Scientist: The surface our nanobody covers is mostly helical, with an oily, aromatic center, some polar and acidic side chains on one side and a proline-rich loop on the other. It belongs to a DUF6650 family protein from Streptosporangiaceae. These are the starting sequences, each numbered sequentially along its chain.
Target: MGRIPYEITGISTSLFGIQWQKKDTDRKIAHEVIIFLEDRRLLFGDRHVDDEAHCVQSAIQIRAFITEQLKRHKMGRELCLALKAMRSACRHFVDVAGPQGENFGYRMGPIGANRFGLALGDLRAQMGFYIATIATQYKIEVDDDLSTILPPPPKDEDGDPSWLPGFGGQQGDS
Starting nanobody: QVQLQESGGGLVQPGGSLRLSCAASGTISSLNLLGWYRQAPGKERELVASILTPRLTQYAESVEGRFTISRDNVKNTLYLQMNSLKPEDTAMYYCRDFQSHSWGQGTQVTVSS

Folding the sequences together gives this model.
């Protein structure tokens, strides 16, 4: 793999200045989102008996937080799409689980446990990739716990990784 | 809504190779996380590999170093190159678009002597 190329955005100083301001604003939004996600044990916590309802509530909290960010801020297209993708992943998890996790069954059967494991792993895989994307793009540090769901950093012969230590957790395992 | 169609499965001997393809219809952006899952008989479906960008990929430990996921955004196609295949890789393989929550119908991979 080659180095990550710098983007050349334009010749006009007015247009160039606008692009740098927009990226700095987006960095602040992305940082706030990552700080919030670092406190969501849904994303990295060990599974315990009867955790399904707590996981659903945490996913609902993530959806509400992201909706607030989208409502209060104008942001670039790529950040907006990443946030919407995270919210959609959480919405789908809640849809599969039911509003109190009741569809994960009924702790009496292996079908419910398998359904929970697949849904949780699917959610963590998606969230891990989108977090890695925005952390890399905006050079935001991710704490050790949340880092466990991130994909490994790309290997460059000459370039430094553009994300912080702790990347490289296995994605999608549950 | 995205529709996904897998192909490239088949019967192969241990140590052999296969390349799976997944053609997508509909809109796939560069921010769509795509992945391959597999399900062996009597087992739960498991994530095999996922890709967001050519440089941002992840693999299950059981396939690391043997499988390579890639995507062609011009052709809207996801690939899985499977090398050094083992009998335990025998499964139905599914393509997934995480953003639309879409699954393909699957393609069978059978590794047997």
């Amino acid at each position: 793999m080659g180095r990550i190329p710098y983007e050349i955005t334009g010749i006009s100083t007015s247009l160039f200045g606008i692009q740098w301001q927009k990226k700095d604003t987006d960095r602040k939004i992305a940082h706030e989102v990552i700080i919030f996600l670092e406190d969501r044990r849904l994303l990295f916590g060990d599974r315990h008996v009867d955790d399904e309802a707590h996981c659903v509530q945490s996913a609902i909290q993530i959806r509400a937080f992201i909706t607030e960010q989208l409502k209060r801020h104008k942001m670039g297209r790529e950040l907006c799409l990443a946030l919407k993708a995270m919210r959609s992943a959480c919405r789908h998890f809640v849809d599969v689980a039911g509003p109190q996790g009741e569809n994960f069954g009924y702790r009496m059967g292996p079908i419910g446990a398998n359904r929970f494991g697949l849904a949780l792993g699917d959610l963590r895989a998606q969230m891990g990739f989108y977090i890695a994307t925005i952390a890399t793009q905006y050079k935001i540090e991710v704490d050790d716990d949340l880092s466990t769901i991130l994909p490994p950093p790309p290997k460059d012969e000459d370039g430094d990784p553009s994300w912080l230590p702790g990347f490289g957790g296995q994605q999608g395992d549950s | 809504q995205v529709q996904l169609q897998e192909s490239g499965g088949g019967l192969v001997q241990p140590g052999g190779s296969l390349r799976l393809s997944c053609a997508a219809s509909g809109t796939i952006s560069s921010l769509n996380l795509l992945g391959w899952y597999r399900q062996a008989p009597g087992k739960e479906r498991e994530l095999v590999a996922s890709i967001l960008t050519p440089r941002l990929t992840q693999y299950a430990e059981s396939v690391e170093g043997r499988f390579t996921i890639s995507r062609d955004n011009v052709k809207n196609t996801l690939y899985l190159q499977m090398n050094s295949l083992k009998p335990e890789d025998t499964a139905m393989y599914y393509c997934r678009d995480f953003q639309s929550h879409s699954w393909g119908q699957g393609t069978q991979v059978t590794v047997s002597s």
Which residues meet there?

Colleague: At the center is the target's Phe129, touched by the binder's Leu33 in CDR1 and by Ser50, Leu52, Leu56 and Gln58 in CDR2. CDR3 works the polar side: Arg96 forms a salt bridge with the target's Asp122, Phe98 packs beside it, and His101 meets Ser88 and His92. Nothing here has been made or tested; structures and binding effects alike are computed predictions.

Scientist: Trial 1 is Arg55Glu/Gln58Arg, both in CDR2. Arg55 packs against the target's Pro154, and Gln58 against Phe129, Pro151 and Pro152. What happens?

Colleague: The pair is computed to be favorable, so it becomes the baseline. Glu55 still packs on Pro154. Arg58 keeps its partner's old contacts, adds Ile149, and its side chain hydrogen-bonds to the backbone of Thr148, Ile149 and Leu150. Arginine's length and polarity probably help it there, though the two substitutions aren't separated.

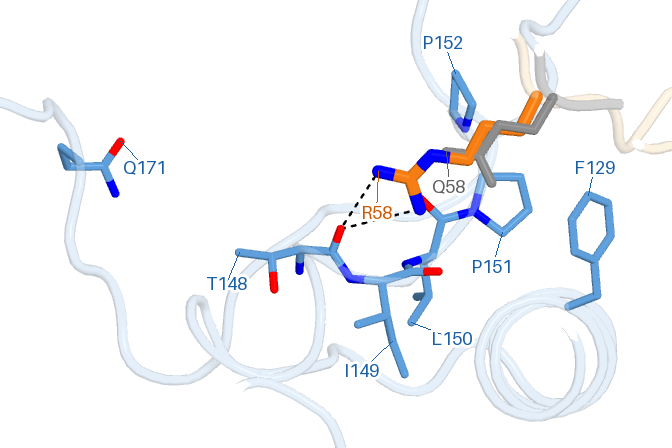
Close-up of Gln58Arg, old side chain gray, new one orange, with target residues Phe129, Thr148, Ile149, Leu150, Pro151, Pro152 and Gln171 in blue. Each close-up shows one of several predicted models, with close polar atoms joined by dashes; the text counts only contacts that most of the models share.

Scientist: Trial 2 is Leu33Phe/Leu52Tyr. In the baseline, Leu33 packs on the target's Ala125, Gln126 and Phe129, and Leu52 on Phe129 and Tyr130. Does more aromatic surface suit this spot?

Colleague: It is computed to be strongly unfavorable, and the baseline stands. The model can't place this variant reliably, so there are no new contacts to read. Both new side chains are larger than leucine, and crowding is a plausible cause.

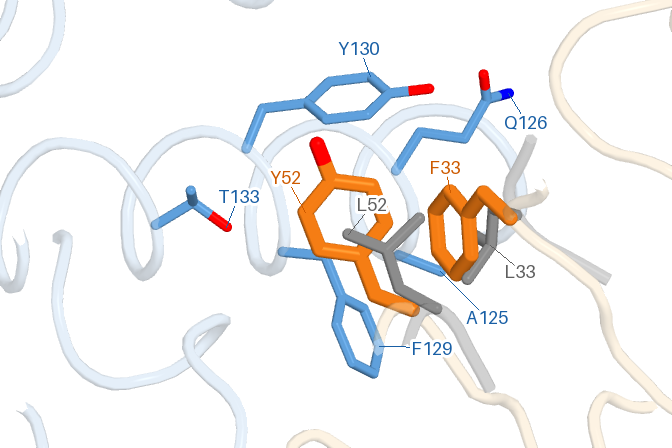
Close-up of Leu33Phe/Leu52Tyr with target residues Ala125, Gln126, Phe129, Tyr130 and Thr133.

Scientist: Trial 3 is Ser50Ile/Arg58Ala, again in CDR2. Ser50 touches the target's Phe129, while Arg58 has the packing and backbone hydrogen bonds described in trial 1.

Colleague: This one is computed to be unfavorable, by a plain margin, so the baseline is kept. Ile50 and Ala58 both still touch Phe129, but the hydrogen bonds and the proline contacts of residue 58 are gone, and the binder shifts in its pose. Alanine is too short and nonpolar to replace arginine, which may account for much of the loss.

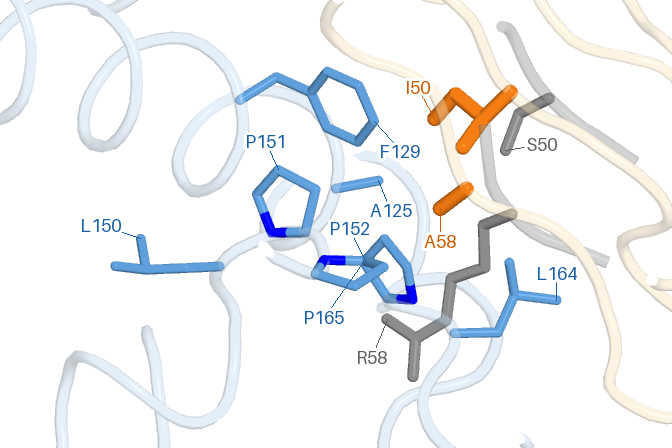
Close-up of Arg58Ala/Ser50Ile with target residues Ala125, Phe129, Leu150, Pro151, Pro152, Leu164 and Pro165.

Scientist: Trial 4 is Leu56Ile/Arg96His. Leu56, in CDR2, packs on the target's Phe129 and Pro154; Arg96, in CDR3, holds the salt bridge with Asp122.

Colleague: Together they are computed to be favorable, and the baseline moves to this design. Ile56 packs on Phe129, Ala132, Thr133 and Pro151. His96 swaps the salt bridge for a hydrogen bond to Asp122 and packs against it. Gln99 now reaches Ser88 and His92, but Tyr37 loses its hydrogen bond to Asp122. With gains and losses mixed, the contacts don't show which substitution matters more.

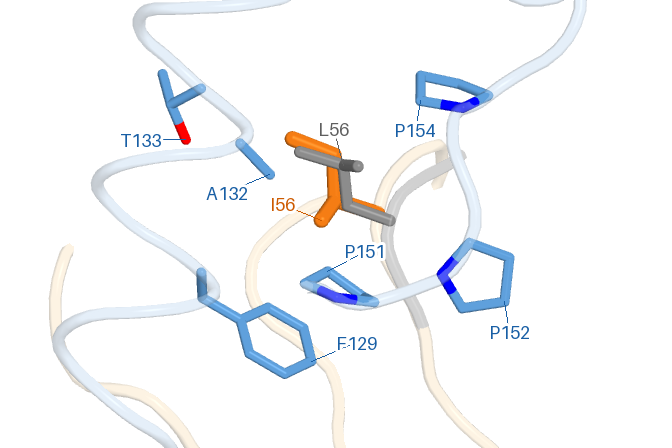
Close-up of Leu56Ile with target residues Phe129, Ala132, Thr133, Pro151, Pro152 and Pro154.

Scientist: Trial 5 is Phe98His/Gln99Thr, in CDR3. Phe98 packs on the target's Asp122, Ala125 and Gln126, with a backbone hydrogen bond to Gln126. Gln99 hydrogen-bonds to Ser88 and packs on His92.

Colleague: The pair is computed to be strongly unfavorable; the baseline doesn't change. His98 gains a hydrogen bond to Asp122 but packs only on Gln126, and Thr99 turns to Tyr130. The binder's His101 also lets go of Asp122. Histidine is more polar than phenylalanine, so weaker oily packing is a likely part of the loss.

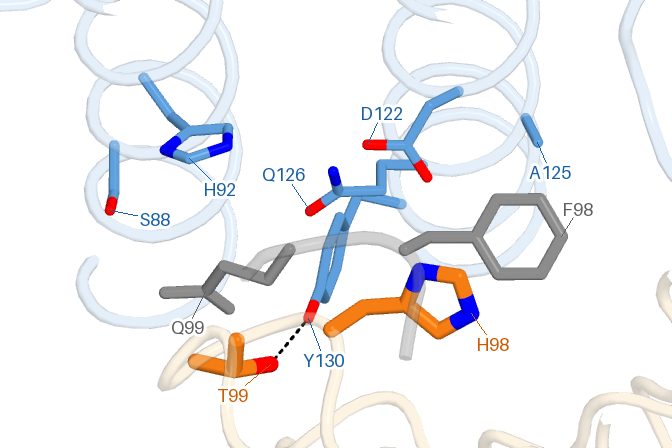
Close-up of Phe98His/Gln99Thr with target residues Ser88, His92, Asp122, Ala125, Gln126 and Tyr130.

Scientist: Trial 6 is Leu31Ile/Ile51Phe. Leu31, in CDR1, packs on the target's Leu81, and its backbone hydrogen-bonds to Tyr130. Ile51, in CDR2, makes only marginal contact with Phe129.

Colleague: Computed to be strongly unfavorable, this variant is dropped. No dependable pose comes out, so neither new residue can be assigned contacts. Phenylalanine is much bulkier than isoleucine and may not fit at 51, but the trial can't separate that from the change at 31.

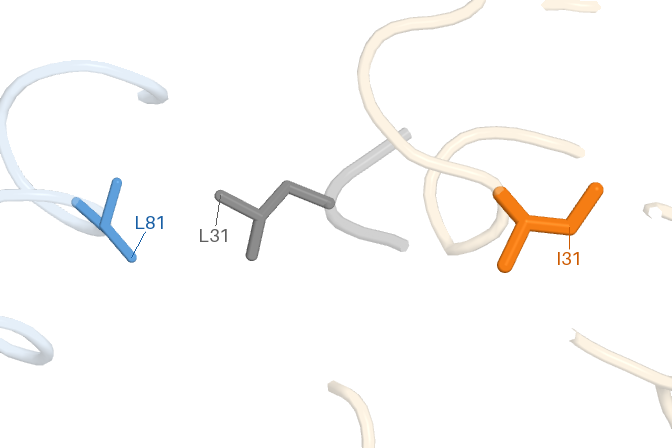
Close-up of Leu31Ile, the variant laid onto the earlier design's pose, with target residue Leu81.

Scientist: Trial 7 is Leu33Ser/Gln99Arg. Leu33 still packs on the target's Ala125, Gln126 and Phe129, and Gln99 still meets Ser88 and His92.

Colleague: Here too the effect is computed to be strongly unfavorable, and the baseline holds. The predicted placement is unreliable. Serine is small and polar, a poor match for the oily contacts of Leu33, though Arg99 could share the blame.

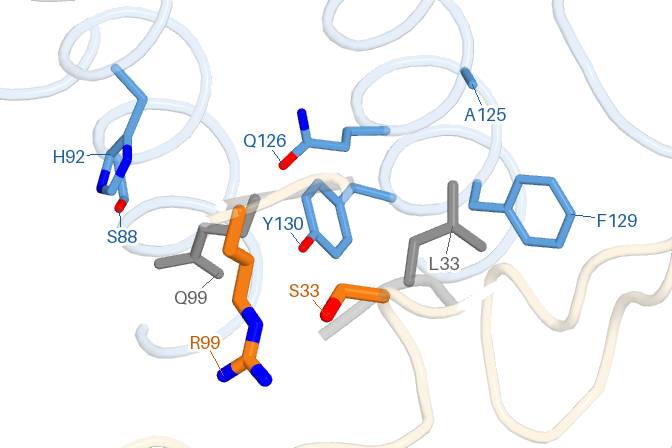
Close-up of Gln99Arg/Leu33Ser, the variant laid onto the earlier design's pose, with target residues Ser88, His92, Ala125, Gln126, Phe129 and Tyr130.

Scientist: Trial 8 is Ser50Trp/Gln99Arg, so Leu33 stays. Ser50 packs on the target's Phe129; Gln99 has the same contacts as before.

Colleague: The change is computed to be strongly unfavorable, leaving the baseline in place. Again the model settles on no trustworthy pose. Tryptophan is far larger than serine and may crowd the interface, but Arg99 is present in both this trial and the last, so its part remains open.

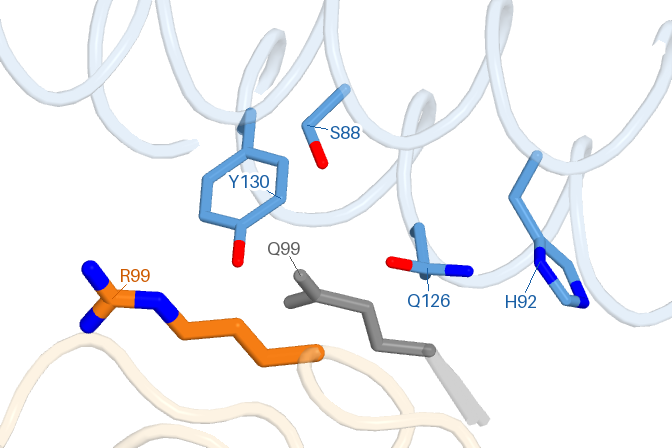
Close-up of Gln99Arg with target residues Ser88, His92, Gln126 and Tyr130.

Scientist: Trial 9 is Leu31Phe/Ile56Tyr. Leu31 packs on the target's Leu81 with its backbone bonded to Tyr130, and Ile56 packs on Phe129, Ala132, Thr133 and Pro151.

Colleague: It is computed to be neither favorable nor unfavorable, so the baseline isn't replaced. Phe31 keeps the old contacts and adds packing on Tyr130. Tyr56 trades Pro151 for Pro154 and hydrogen-bonds to Thr136. Meanwhile Gln99 loses Ser88 and His92, which may offset those gains.

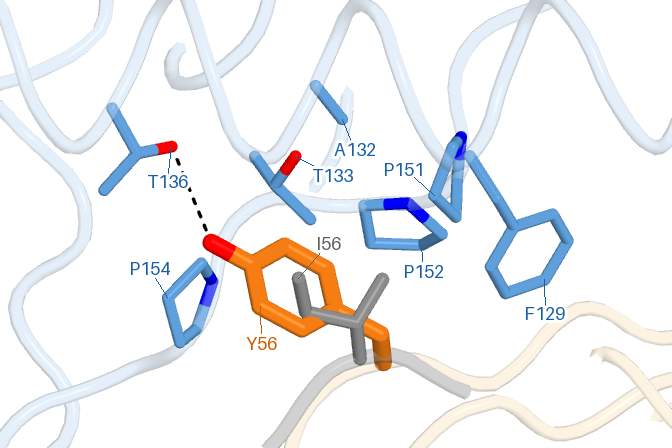
Close-up of Ile56Tyr with target residues Phe129, Ala132, Thr133, Thr136, Pro151, Pro152 and Pro154.

Scientist: Trial 10 is Leu33Asn/Ser50Ala/Ile51Leu. Leu33 packs on the target's Ala125, Gln126 and Phe129, Ser50 also touches Phe129, and Ile51 only grazes it.

Colleague: The triple is computed to be strongly unfavorable, and the baseline remains. It has no reliable pose. Asparagine's polarity is a poor match for Leu33's oily surroundings, which is a reasonable suspicion, not an isolated effect.

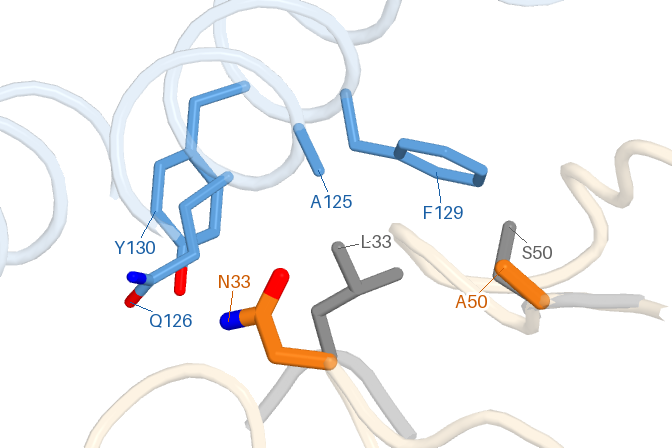
Close-up of Leu33Asn/Ser50Ala, the variant laid onto the earlier design's pose, with target residues Ala125, Gln126, Phe129 and Tyr130.

Scientist: Trial 11 is His96Asn/Phe98Gln. His96 hydrogen-bonds to the target's Asp122 and packs on it; Phe98 packs on Asp122, Ala125 and Gln126 and has its backbone bond to Gln126.

Colleague: That is computed to be strongly unfavorable; the baseline survives. Asn96 holds no lasting contact with the target, and Gln98 keeps only Gln126. Leu33 also loses Ala125. Replacing phenylalanine with a polar side chain probably costs oily packing, as in trial 5, while the loss at 96 may add to it.

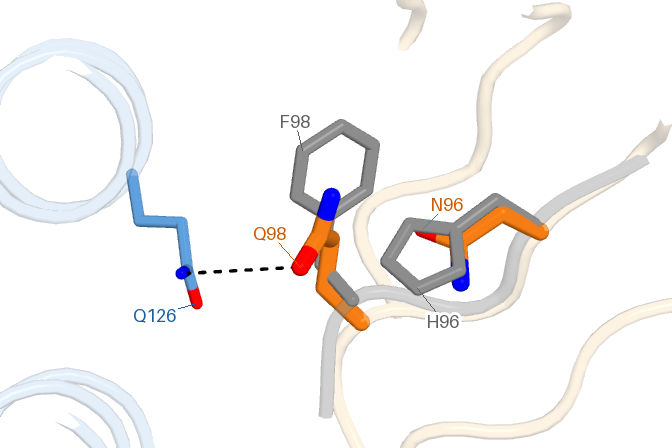
Close-up of Phe98Gln/His96Asn, the old binder laid onto the new pose, with target residue Gln126.

Scientist: Trial 12 is Leu31Phe/Ile56Tyr/Ser100Gly, the pair from trial 9 plus a CDR3 substitution. Leu31 and Ile56 have the contacts given there, and Ser100 has no steady contact with the target.

Colleague: With glycine included, the set is computed to be favorable and becomes the baseline. Phe31 packs on Leu81 and keeps the backbone bond to Tyr130; Tyr56 packs on Phe129, Ala132, Thr133 and Pro154. Gln99 moves from Ser88 and His92 to Tyr130. Gly100 itself touches nothing steadily. Since the pair alone is neutral, glycine appears to help in this context, perhaps through added loop flexibility.

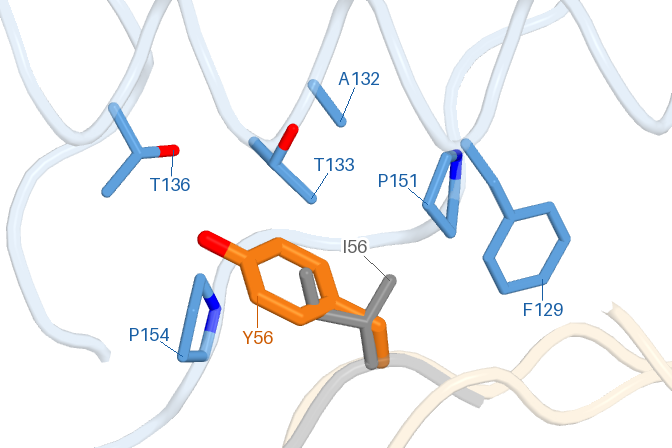
Close-up of Ile56Tyr with target residues Phe129, Ala132, Thr133, Thr136, Pro151 and Pro154.

Scientist: Trial 13 is Ser50Tyr/Tyr56Ile. Ser50 packs on the target's Phe129, and Tyr56 on Phe129, Ala132, Thr133 and Pro154.

Colleague: The swap is computed to be strongly unfavorable, so the baseline stays put. The pose is too uncertain to interpret. Tyr50 is much bulkier than serine and may crowd its neighbors, but the loss of Tyr56 comes with it.

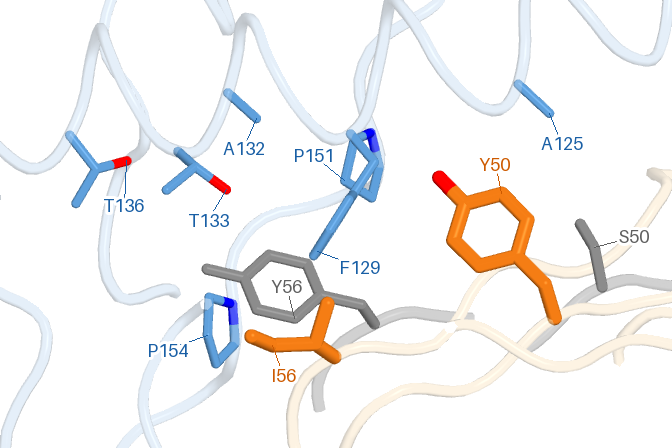
Close-up of Tyr56Ile/Ser50Tyr with target residues Ala125, Phe129, Ala132, Thr133, Thr136, Pro151 and Pro154.

Scientist: Trial 14 is Phe31Leu/Tyr56Ile, which restores the older residues but leaves Gly100. Phe31 touches the target's Leu81 and Tyr130, and Tyr56 has the contacts just listed.

Colleague: Reverting both is computed to be strongly unfavorable, and the baseline is retained. Leu31 makes the same contacts as Phe31, whereas Ile56 keeps Phe129, gains Pro151 and loses Ala132, Thr133 and Pro154. Gln99 also leaves Tyr130. The smaller side chain at 56 may explain part of this. Gly100 evidently isn't enough without the aromatic pair.

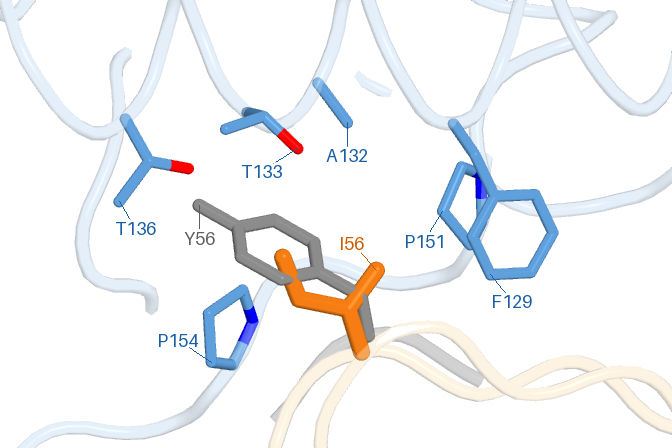
Close-up of Tyr56Ile with target residues Phe129, Ala132, Thr133, Thr136, Pro151 and Pro154.

Scientist: Trial 15 is Thr57Asn/Arg58Glu. Thr57 has only slight contact with the target's Phe129, Pro151 and Pro152. Arg58 packs on Phe129, Ile149 and Pro151 and bonds to the backbone of Thr148, Ile149 and Leu150.

Colleague: It is computed to be strongly unfavorable, and the baseline stays. No firm pose emerges. Glutamate is shorter than arginine and carries the opposite charge, so it is unlikely to replace those hydrogen bonds.

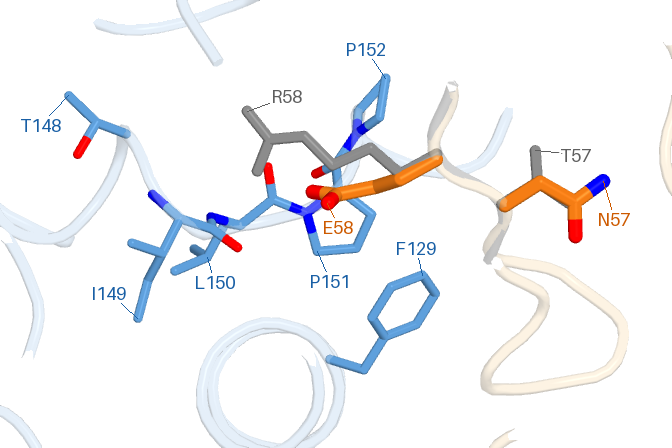
Close-up of Arg58Glu/Thr57Asn, the variant laid onto the earlier design's pose, with target residues Phe129, Thr148, Ile149, Leu150, Pro151 and Pro152.

Scientist: Trial 16 is Glu55Ile/Tyr56Trp. Glu55 packs on the target's Pro154; Tyr56 covers Phe129, Ala132, Thr133 and Pro154.

Colleague: The result is computed to be neutral, so the baseline is unchanged. Ile55 still packs on Pro154, and Trp56 keeps all of tyrosine's contacts while adding Thr136 and Pro151. Gln99 loses Tyr130, which may cancel the extra packing.

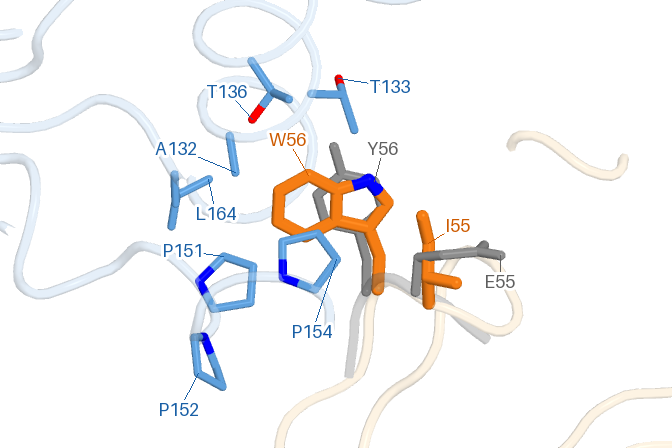
Close-up of Tyr56Trp/Glu55Ile with target residues Ala132, Thr133, Thr136, Pro151, Pro152, Pro154 and Leu164.

Scientist: Trial 17 is Leu33Arg/Arg58Val/His101Pro. Leu33 packs on the target's Ala125, Gln126 and Phe129, Arg58 has its backbone bonds, and His101 hydrogen-bonds to and packs on His92.

Colleague: All three together are computed to be strongly unfavorable, and the baseline is kept. The pose can't be trusted. Valine can't form arginine's side-chain hydrogen bonds, and a charge at 33 poorly suits an oily site, but the shares can't be divided.

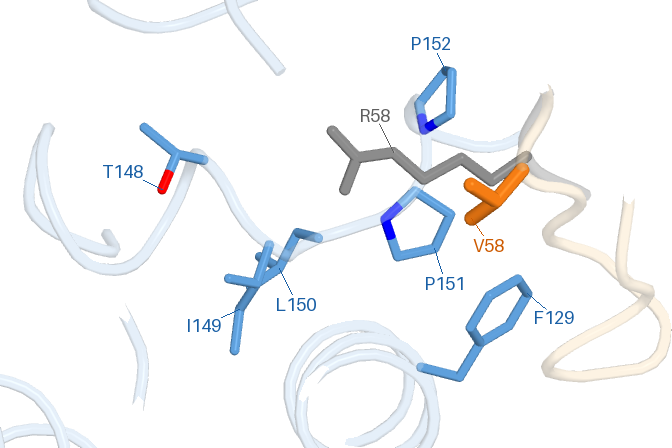
Close-up of Arg58Val, the variant laid onto the earlier design's pose, with target residues Phe129, Thr148, Ile149, Leu150, Pro151 and Pro152.

Scientist: Which design is best overall, then?

Colleague: The one from trial 12, computed to be far more favorable than the start. It carries Leu31Phe, Arg55Glu, Leu56Tyr, Gln58Arg, Arg96His and Ser100Gly.
Final nanobody: QVQLQESGGGLVQPGGSLRLSCAASGTISSFNLLGWYRQAPGKERELVASILTPEYTRYAESVEGRFTISRDNVKNTLYLQMNSLKPEDTAMYYCHDFQGHSWGQGTQVTVSS

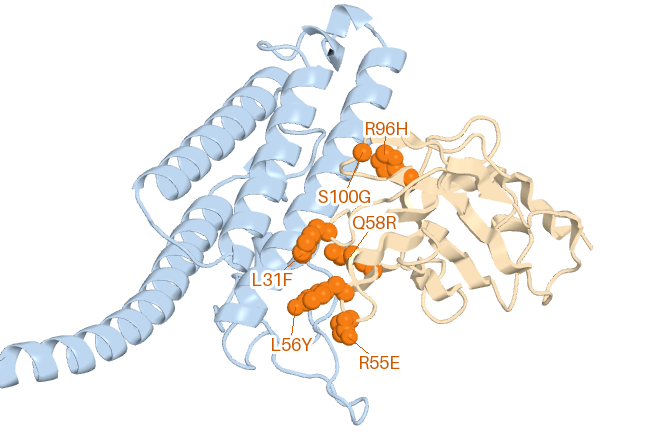
The whole final complex, target pale blue and binder pale orange, with the side chains that differ from the start as orange spheres.

Scientist: What does this target want from a binder?

Colleague: The predictions favor an oily core around the target's Phe129, with polar anchors at its edges. At 33, keep leucine: phenylalanine, serine, asparagine and arginine all appear in strongly unfavorable trials, though always with other substitutions. At 98, keep phenylalanine, since histidine and glutamine fare badly in company. At 56, a large aromatic looks best, with tyrosine and tryptophan about equal, and Phe31 and Gly100 seem to belong with it. At 58, use arginine for the target's loop backbone; alanine, glutamate and valine all sit in losing combinations. His96 suits Asp122, though its own share is unproven. Keep Ser50, because no replacement tried there helps, and be wary of changing Gln99. Position 55 looks tolerant, as glutamate and isoleucine both pack on Pro154. Above all, avoid putting polar groups into the oily core or giving up the arginine at its edge.